Student: A tryptophan on one of the target's strands lies beside a phenylalanine and a tyrosine, forming an aromatic patch. The target is a bacterial 2Fe-2S ferredoxin, and the design is an 84-residue minibinder.

Target: MVGARRMTGRGAAAGALRRAGRMSQYERHVFVCDGKRCGRDGSEDVRDALKECVSRAGLKKRVRINRAGCLGQCGHGPMVVVYPEGVWYAGVDAAGGRRIGEEHLIGGRVVSALRYVAPPGDNKR

Starting binder: SVEEVEEEIEKMVKKNMKNFNPDNREEVMSQTLSEAFDIMKENGYNVDDDDDDDDESDEILGRFVRLFKKYVHLVEEDDLDELV

Modelled complex:
């Protein structure tokens, strides 16, 4: 017996556990830029808003929210990137974060007003 | 070390993007994210835990996102040209 539900979260199959930490429990990954300029513009509040939305919706095991350092797009305000779609958001404040959480993370709809088309070439440093 | 982890992630991203096409896009993107987290956890970075904020993890994830964007851009430009 592969043990109790605590080994793989709640009721995951033993096979998922044997895949050496490849617990594909996250259906969506969200990265919130915490580079110097984004942090100064309030990216911590954005991360908190997203986490609160995910937690309230019962999505913590399916949607992962991480800080990430500079994403190479400095000067466009707090940035959020959502995978697997690859959708970038810029100028995101706490209200924008709540909107992304409700419309995109819960509702499956891109928030067009905040969407940012990241150029291929940027100066990353 | 951070450099060794970043190098391992880059090799993995390059390998996975060779398999990229419109029919398997979501699968390849999700697999690549899962593998990046696996690499980080195998090297002692707790990316699943909010209480383990770590400047090295933030840097690695930032570089991963920039790298992932670069390679996705390269493969999708080719796909867009073929689809249009």
């Amino acid at each position: 017996m592969v043990g109790a539900r605590r080994m793989t979260g709640r009721g995951a199959a033993a096979g998922a556990l044997r895949r050496a930490g490849r617990m594909s429990q996250y259906e969506r990954h969200v990265f919130v830029c915490d580079g110097k300029r984004c942090g100064r513009d309030g990216s911590e509040d954005v991360r908190d808003a997203l986490k609160e939305c995910v937690s309230r919706a019962g999505l913590k095991k399916r949607v992962r929210i991480n800080r990430a350092g500079c994403l190479g797009q400095c000067g466009h305000g707090p940035m959020v990137v959502v995978y697997p779609e690859g959708v970038w958001y810029a100028g995101v404040d706490a209200a924008g974060g709540r909107r992304i959480g409700e419309e995109h993370l819960i509702g499956g709809r891109v928030v067009s007003a905040l969407r940012y088309v990241a150029p291929p070439g940027d100066n990353k440093r | 070390s951070v450099e060794e982890v970043e190098e391992e992630i880059e090799k993995m991203v390059k390998k996975n993007m060779k398999n990229f096409n419109p029919d398997n896009r979501e699968e390849v993107m999700s697999q690549t994210l899962s593998e990046a987290f696996d690499i980080m956890k195998e090297n002692g970075y707790n990316v699943d835990d909010d209480d383990d904020d770590d400047d090295e993890s933030d840097e690695i994830l930032g570089r991963f996102v920039r790298l992932f964007k670069k390679y996705v851009h390269l493969v999708e430009e080719d796909d867009l040209d073929e689809l249009v």

How do they meet?

Tutor: All structures and outcomes here are computed, not measured. The binder's second and third helices cover target Phe31, Tyr83 and Trp88, while the acidic loop between them faces target Arg47, Lys51, Arg64 and Arg67. Each mutant is compared with the baseline, the best design so far.

Student: What do Asp52Ile and Leu67Phe do to the binder?

Tutor: They are predicted to be harmless, with no gain. Neither position holds a steady target contact before or after, so the baseline stays.

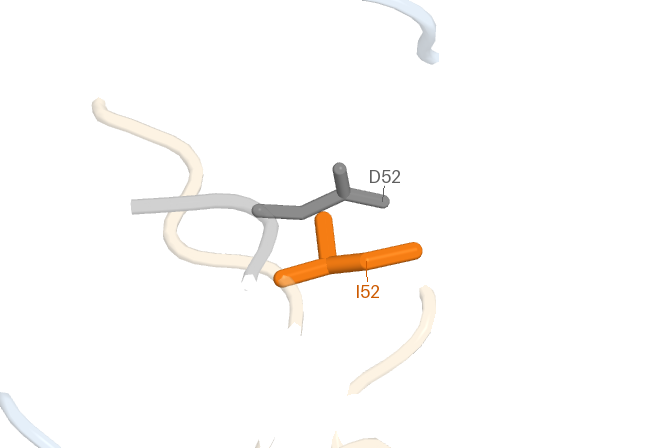
Asp52Ile, with no target residue close enough to draw; close-ups show old side chains in gray, new ones in orange and target residues in blue. Each close-up shows one of several predicted models, with close polar atoms joined by dashes; the description keeps to bonds found in a majority of the models.

Student: And Ser34Asn, Phe37Trp, Asp49Glu and Gly62Glu?

Tutor: Predicted affinity falls sharply. Binder Phe37 packs against target His29, Phe31, Arg64 and Asn66; tryptophan keeps only Arg64 of these, turning toward Ser24 and Tyr26. Binder Asn34 gains hydrogen bonds and Glu62 meets target Gly69 and Cys70, but this may not repay the lost aromatic packing.

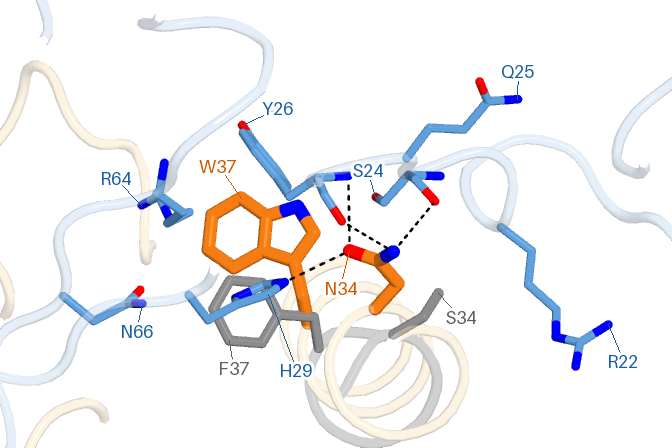
Phe37Trp and Ser34Asn near target Ser24, Tyr26, His29 and Asn66.

Student: What about Phe37Ser, Asp49Gln, Lys69Tyr and His73Met?

Tutor: The predicted effect is strongly negative. No reliable pose emerges, so the new contacts are unknown. Serine removes the ring at binder position 37, and tyrosine replaces a lysine that lies against target Trp88; either could matter.

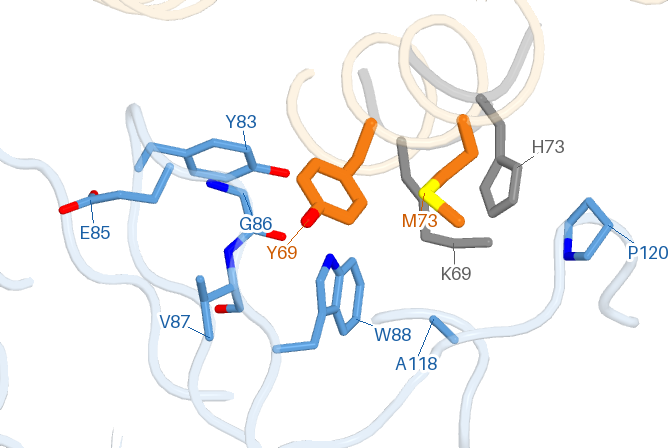
Lys69Tyr and His73Met, laid onto the earlier pose, near target Tyr83, Trp88 and Pro120.

Student: Suppose we take Phe37Thr, Lys41Asn, Leu61Lys and Gly62Thr.

Tutor: These are expected to reduce affinity greatly. Again the binder cannot be placed with confidence. Its Phe37 and Leu61 both cover target Phe31 in the baseline, a job that probably suits polar replacements poorly.

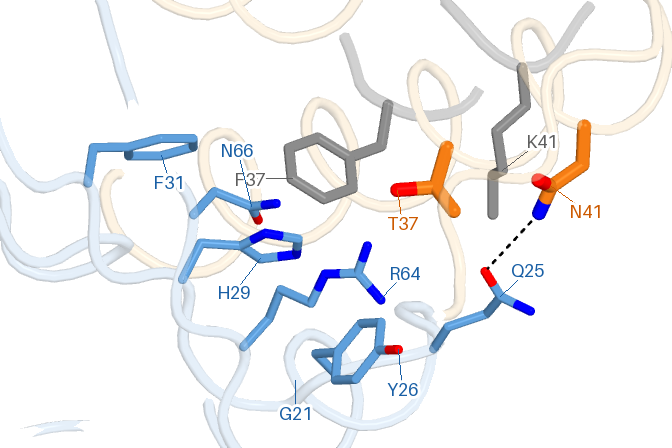
Phe37Thr and Lys41Asn near target Tyr26, His29, Phe31 and Asn66.

Student: How about Asp38Ser, Val47Gln, Asp48Ile and His73Met?

Tutor: The modelled interface deteriorates. Binder Val47 and Asp48 lose their backbone hydrogen bonds to target Arg64 and, for Val47, Asn66, suggesting that side chains influence how this loop lies. Binder Met73 keeps target Pro120 and adds Pro119.

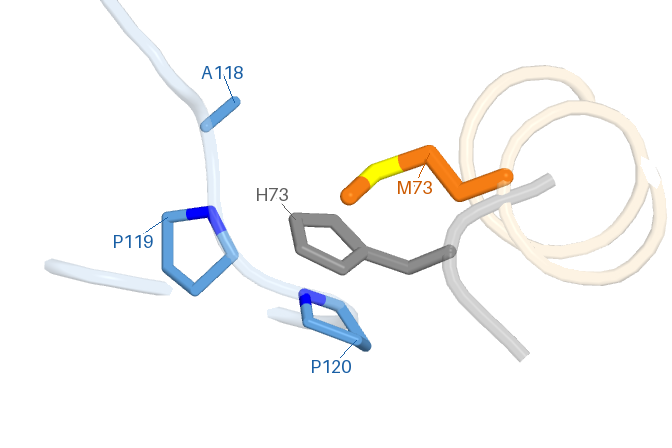
His73Met beside target Ala118, Pro119 and Pro120.

Student: What happens with Met29Ser, Asp50Glu, Asp58Lys and Lys70Phe?

Tutor: Predicted affinity holds about level, so none is kept. Binder Lys58 turns a like-charge encounter with target Asp34 into a salt bridge, though it also sits near target Arg67. Meanwhile binder Ser29 loses methionine's packing on target Tyr83, and Glu50 loses the bridge to target Arg64. Gains and losses may cancel.

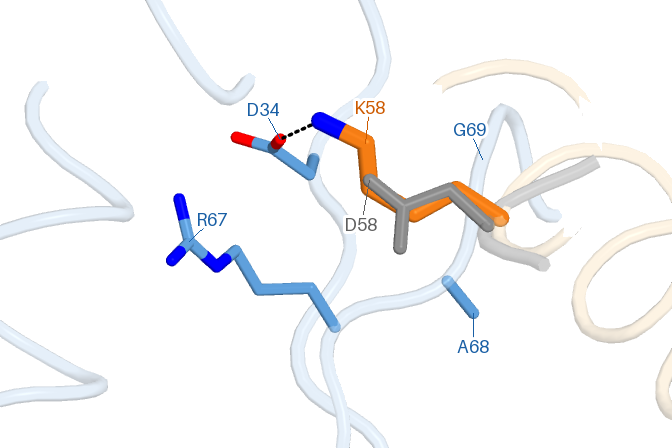
Asp58Lys among target Asp34, Arg67, Ala68 and Gly69.

Student: And Val47Gln, Asp58Gln, Gly62Trp and Val65Met?

Tutor: The set is predicted to be very harmful. The pose moves, and binder position 47 again loses its backbone bonds. Binder Met65 keeps target Phe31 but lets go of Leu71 and Trp88. Tryptophan, replacing a glycine that just grazes the target, may wedge the helix away.

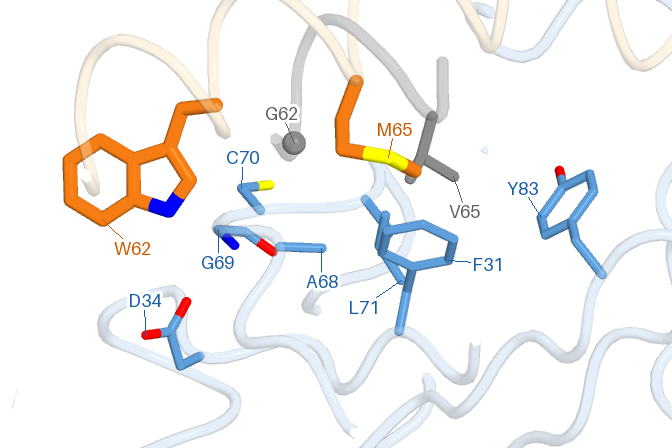
Val65Met and Gly62Trp near target Phe31, Ala68, Gly69 and Leu71.

Student: What do Gln31Ser and Lys41Arg do?

Tutor: The modelled interface improves, making this the new baseline. Neither old residue has a steady contact. Binder Ser31 now rests against target Gly21, and Arg41 brushes target Gln25 and Tyr26. A smaller side chain may let that target loop approach, but these modest contacts don't settle which substitution helps.

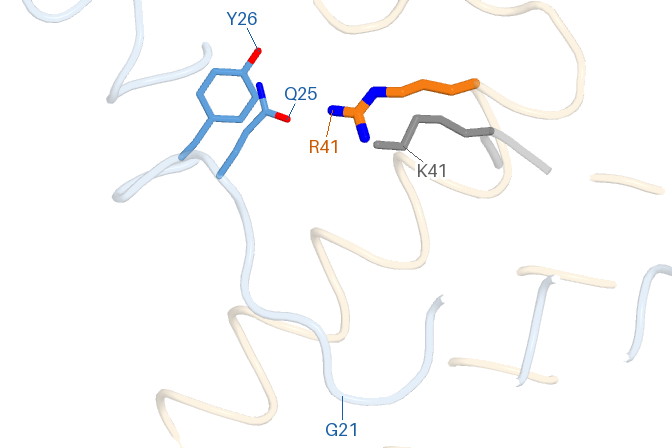
Lys41Arg near target Gly21, Gln25 and Tyr26.

Student: From there, what about Glu27Arg and Lys69Ala?

Tutor: Predicted affinity drops steeply. Binder Ala69 still touches target Trp88, but gives up lysine's packing on Ala118 and its hydrogen bonds to the Pro119 and Gly121 backbone. Alanine has neither the reach nor a side-chain donor. Binder position 27 also loses target Met23, so both may contribute.

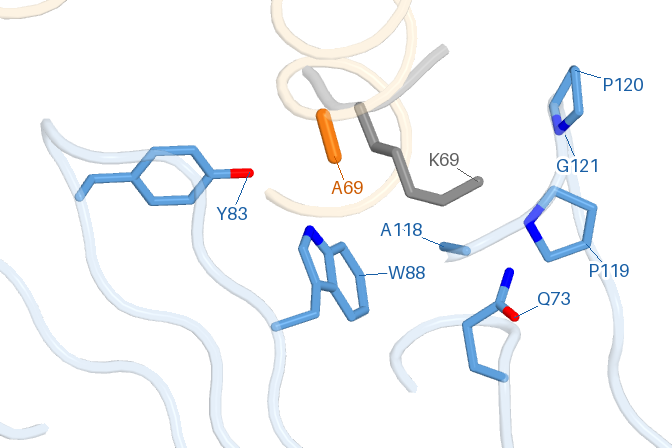
Lys69Ala near target Trp88, Ala118, Pro119 and Gly121.

Student: How do Glu35Leu, Gly62Phe, Arg66Tyr and Lys69Val fare?

Tutor: Their predicted effect is negative. Binder Val69 packs against target Tyr83 and Trp88 but cannot make lysine's hydrogen bonds. Binder position 35 loses target Arg19, Ala20 and Gly21, and Tyr66 only skims target Leu71. With a bulky residue at binder position 62 again, the pose shifts, and binder Phe37 leaves target Phe31.

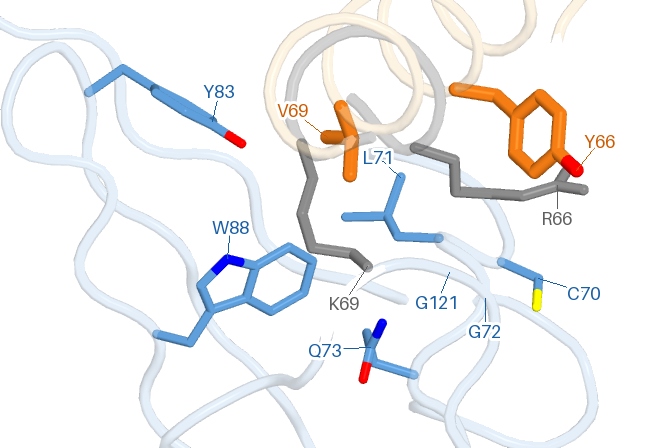
Lys69Val and Arg66Tyr near target Leu71, Tyr83 and Trp88.

Student: And Phe37Asn, Arg41Ser, Asp50Gln and His73Trp?

Tutor: The modelled interface deteriorates badly. Binder Asn37 hydrogen-bonds to target His29 but loses phenylalanine's packing. Binder Gln50 trades a salt bridge with target Arg64 for bonds to nearby backbone, and the binder settles differently. New polar contacts apparently don't make up for leaving target Phe31 less covered.

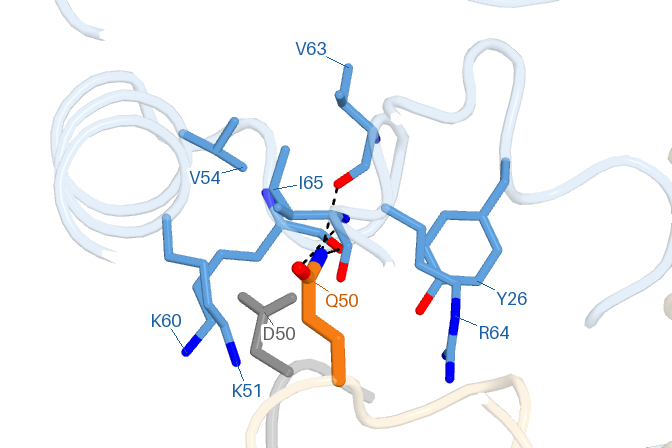
Asp50Gln, with the old binder laid onto the new pose, near target Lys51, Lys60, Val63, Arg64 and Ile65.

Student: What comes of Ser1Gly, Asp53Val, Asp58Lys and Lys69His?

Tutor: Together they are expected to enhance affinity, and all pass into the baseline. Binder His69 packs against and hydrogen-bonds to target Trp88, and bonds to the backbone of Ala118 and Pro119. Binder Lys58 bridges to target Asp34, Val53 gains packing on target Arg67, and Gly1 makes no steady contact. Asp58Lys also appears in an earlier neutral mutant, and no substitution can claim the gain alone.

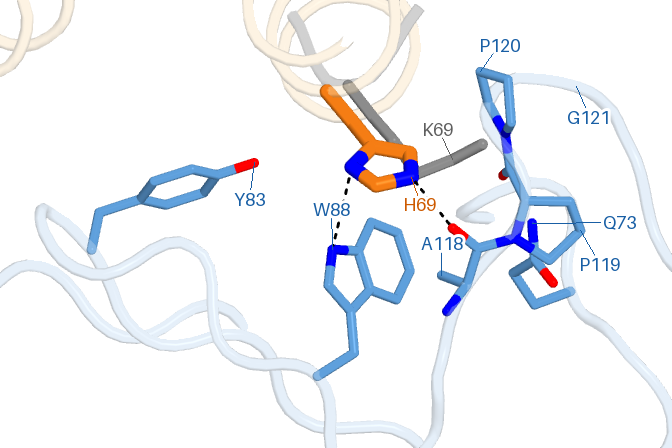
Lys69His near target Trp88, Ala118 and Pro119.

Student: What about Phe68Met and Leu74Ala?

Tutor: Predicted affinity barely moves, and the baseline stands. Methionine, also hydrophobic, takes over phenylalanine's packing on target Tyr83. Binder position 74 has no steady contact either way, though His69 loses its hydrogen bond to target Trp88.

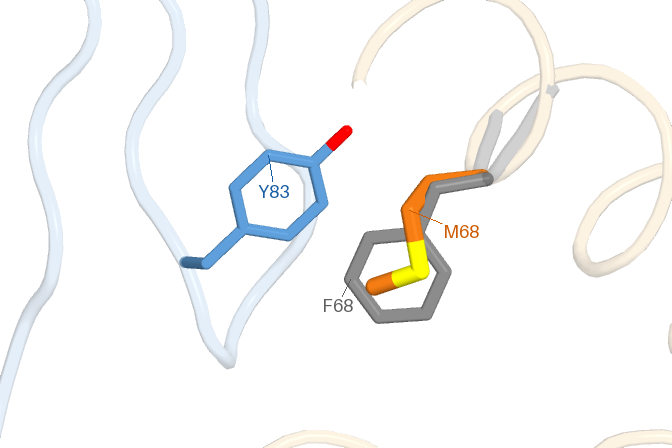
Phe68Met beside target Tyr83.

Student: And Lys11Leu, Glu42Arg, Asp48Glu and Phe68Ile?

Tutor: This mutant is predicted to be harmful. Binder Glu42 forms a salt bridge with target Arg19; arginine loses it, plausibly through repulsion, and binder Glu8's bridge to Arg19 goes too. Binder Glu48 swaps a backbone bond to target Arg64 for a salt bridge, while Ile68 still packs on target Tyr83.

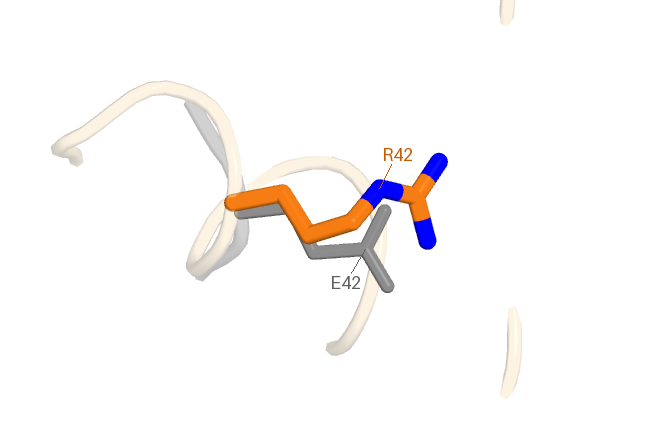
Glu42Arg, with the old binder laid onto the new pose and no target residue close enough to draw.

Student: How do Leu61Gln and Gly62Asn compare?

Tutor: The predicted effect is heavily negative. Binder Gln61 loses leucine's packing on target Asn66 and Ala68, Asn62 finds no steady partner, and the pose changes. This stretch of helix seems to need a close, nonpolar fit.

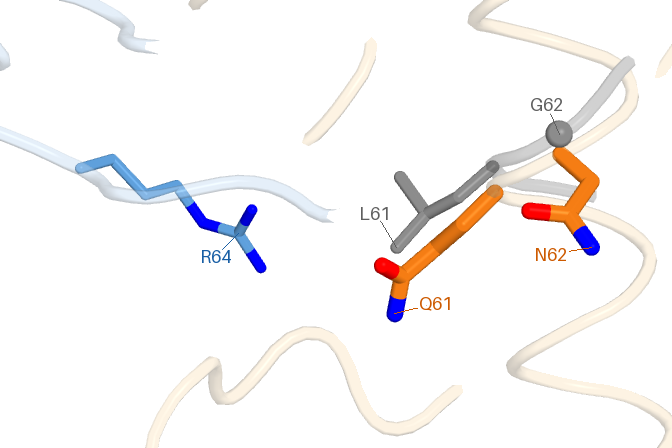
Leu61Gln and Gly62Asn, with the old binder laid onto the new pose, near target Arg64.

Student: What about Glu35Asp and Phe68Met?

Tutor: They are predicted to be harmless but no better, so neither is kept. Binder Met68 again holds target Tyr83. The shorter Asp35 loses target Arg19, Ala20 and Gly21, and the contacts don't explain why that costs so little.

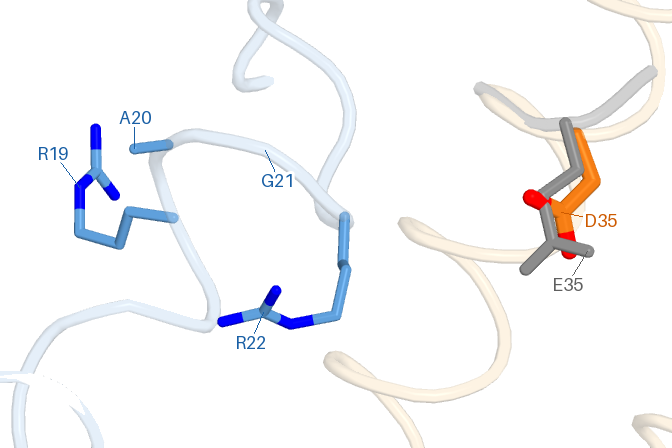
Glu35Asp near target Arg19, Ala20, Gly21 and Arg22.

Student: Which design is best overall?

Tutor: The one carrying Ser1Gly, Gln31Ser, Lys41Arg, Asp53Val, Asp58Lys and Lys69His. Its predicted affinity is far above the start's, and its interface is modelled with confidence.

Final binder: GVEEVEEEIEKMVKKNMKNFNPDNREEVMSSTLSEAFDIMRENGYNVDDDDDVDDESKEILGRFVRLFHKYVHLVEEDDLDELV

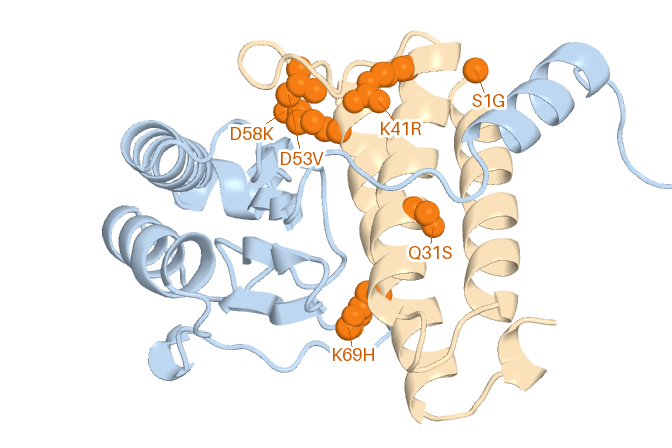
The final complex, with the target pale blue, the binder pale orange and side chains that differ from the start as orange spheres.

Student: So what does this target want?

Tutor: The predictions favor hydrophobic cover for target His29, Phe31, Tyr83 and Trp88, supplied by binder Leu33, Phe37, Val65 and phenylalanine or methionine at 68. Beside them, they favor binder Leu61, a tiny Gly62, and a residue at 69 that both packs on target Trp88 and hydrogen-bonds to nearby backbone, as histidine and lysine do.

Around the rim, they favor binder Glu42 facing target Arg19, Asp50 and Asp51 facing target Arg47, and perhaps Lys58 facing target Asp34, with the backbone of binder residues 47 and 48 bonded to target Arg64.

Substitutions come in groups, so individual blame is an inference. Still, the predictions argue against replacing binder Phe37 or Val47, making position 61 polar, enlarging 62, putting a small nonpolar residue at 69, or reversing the charge at 42.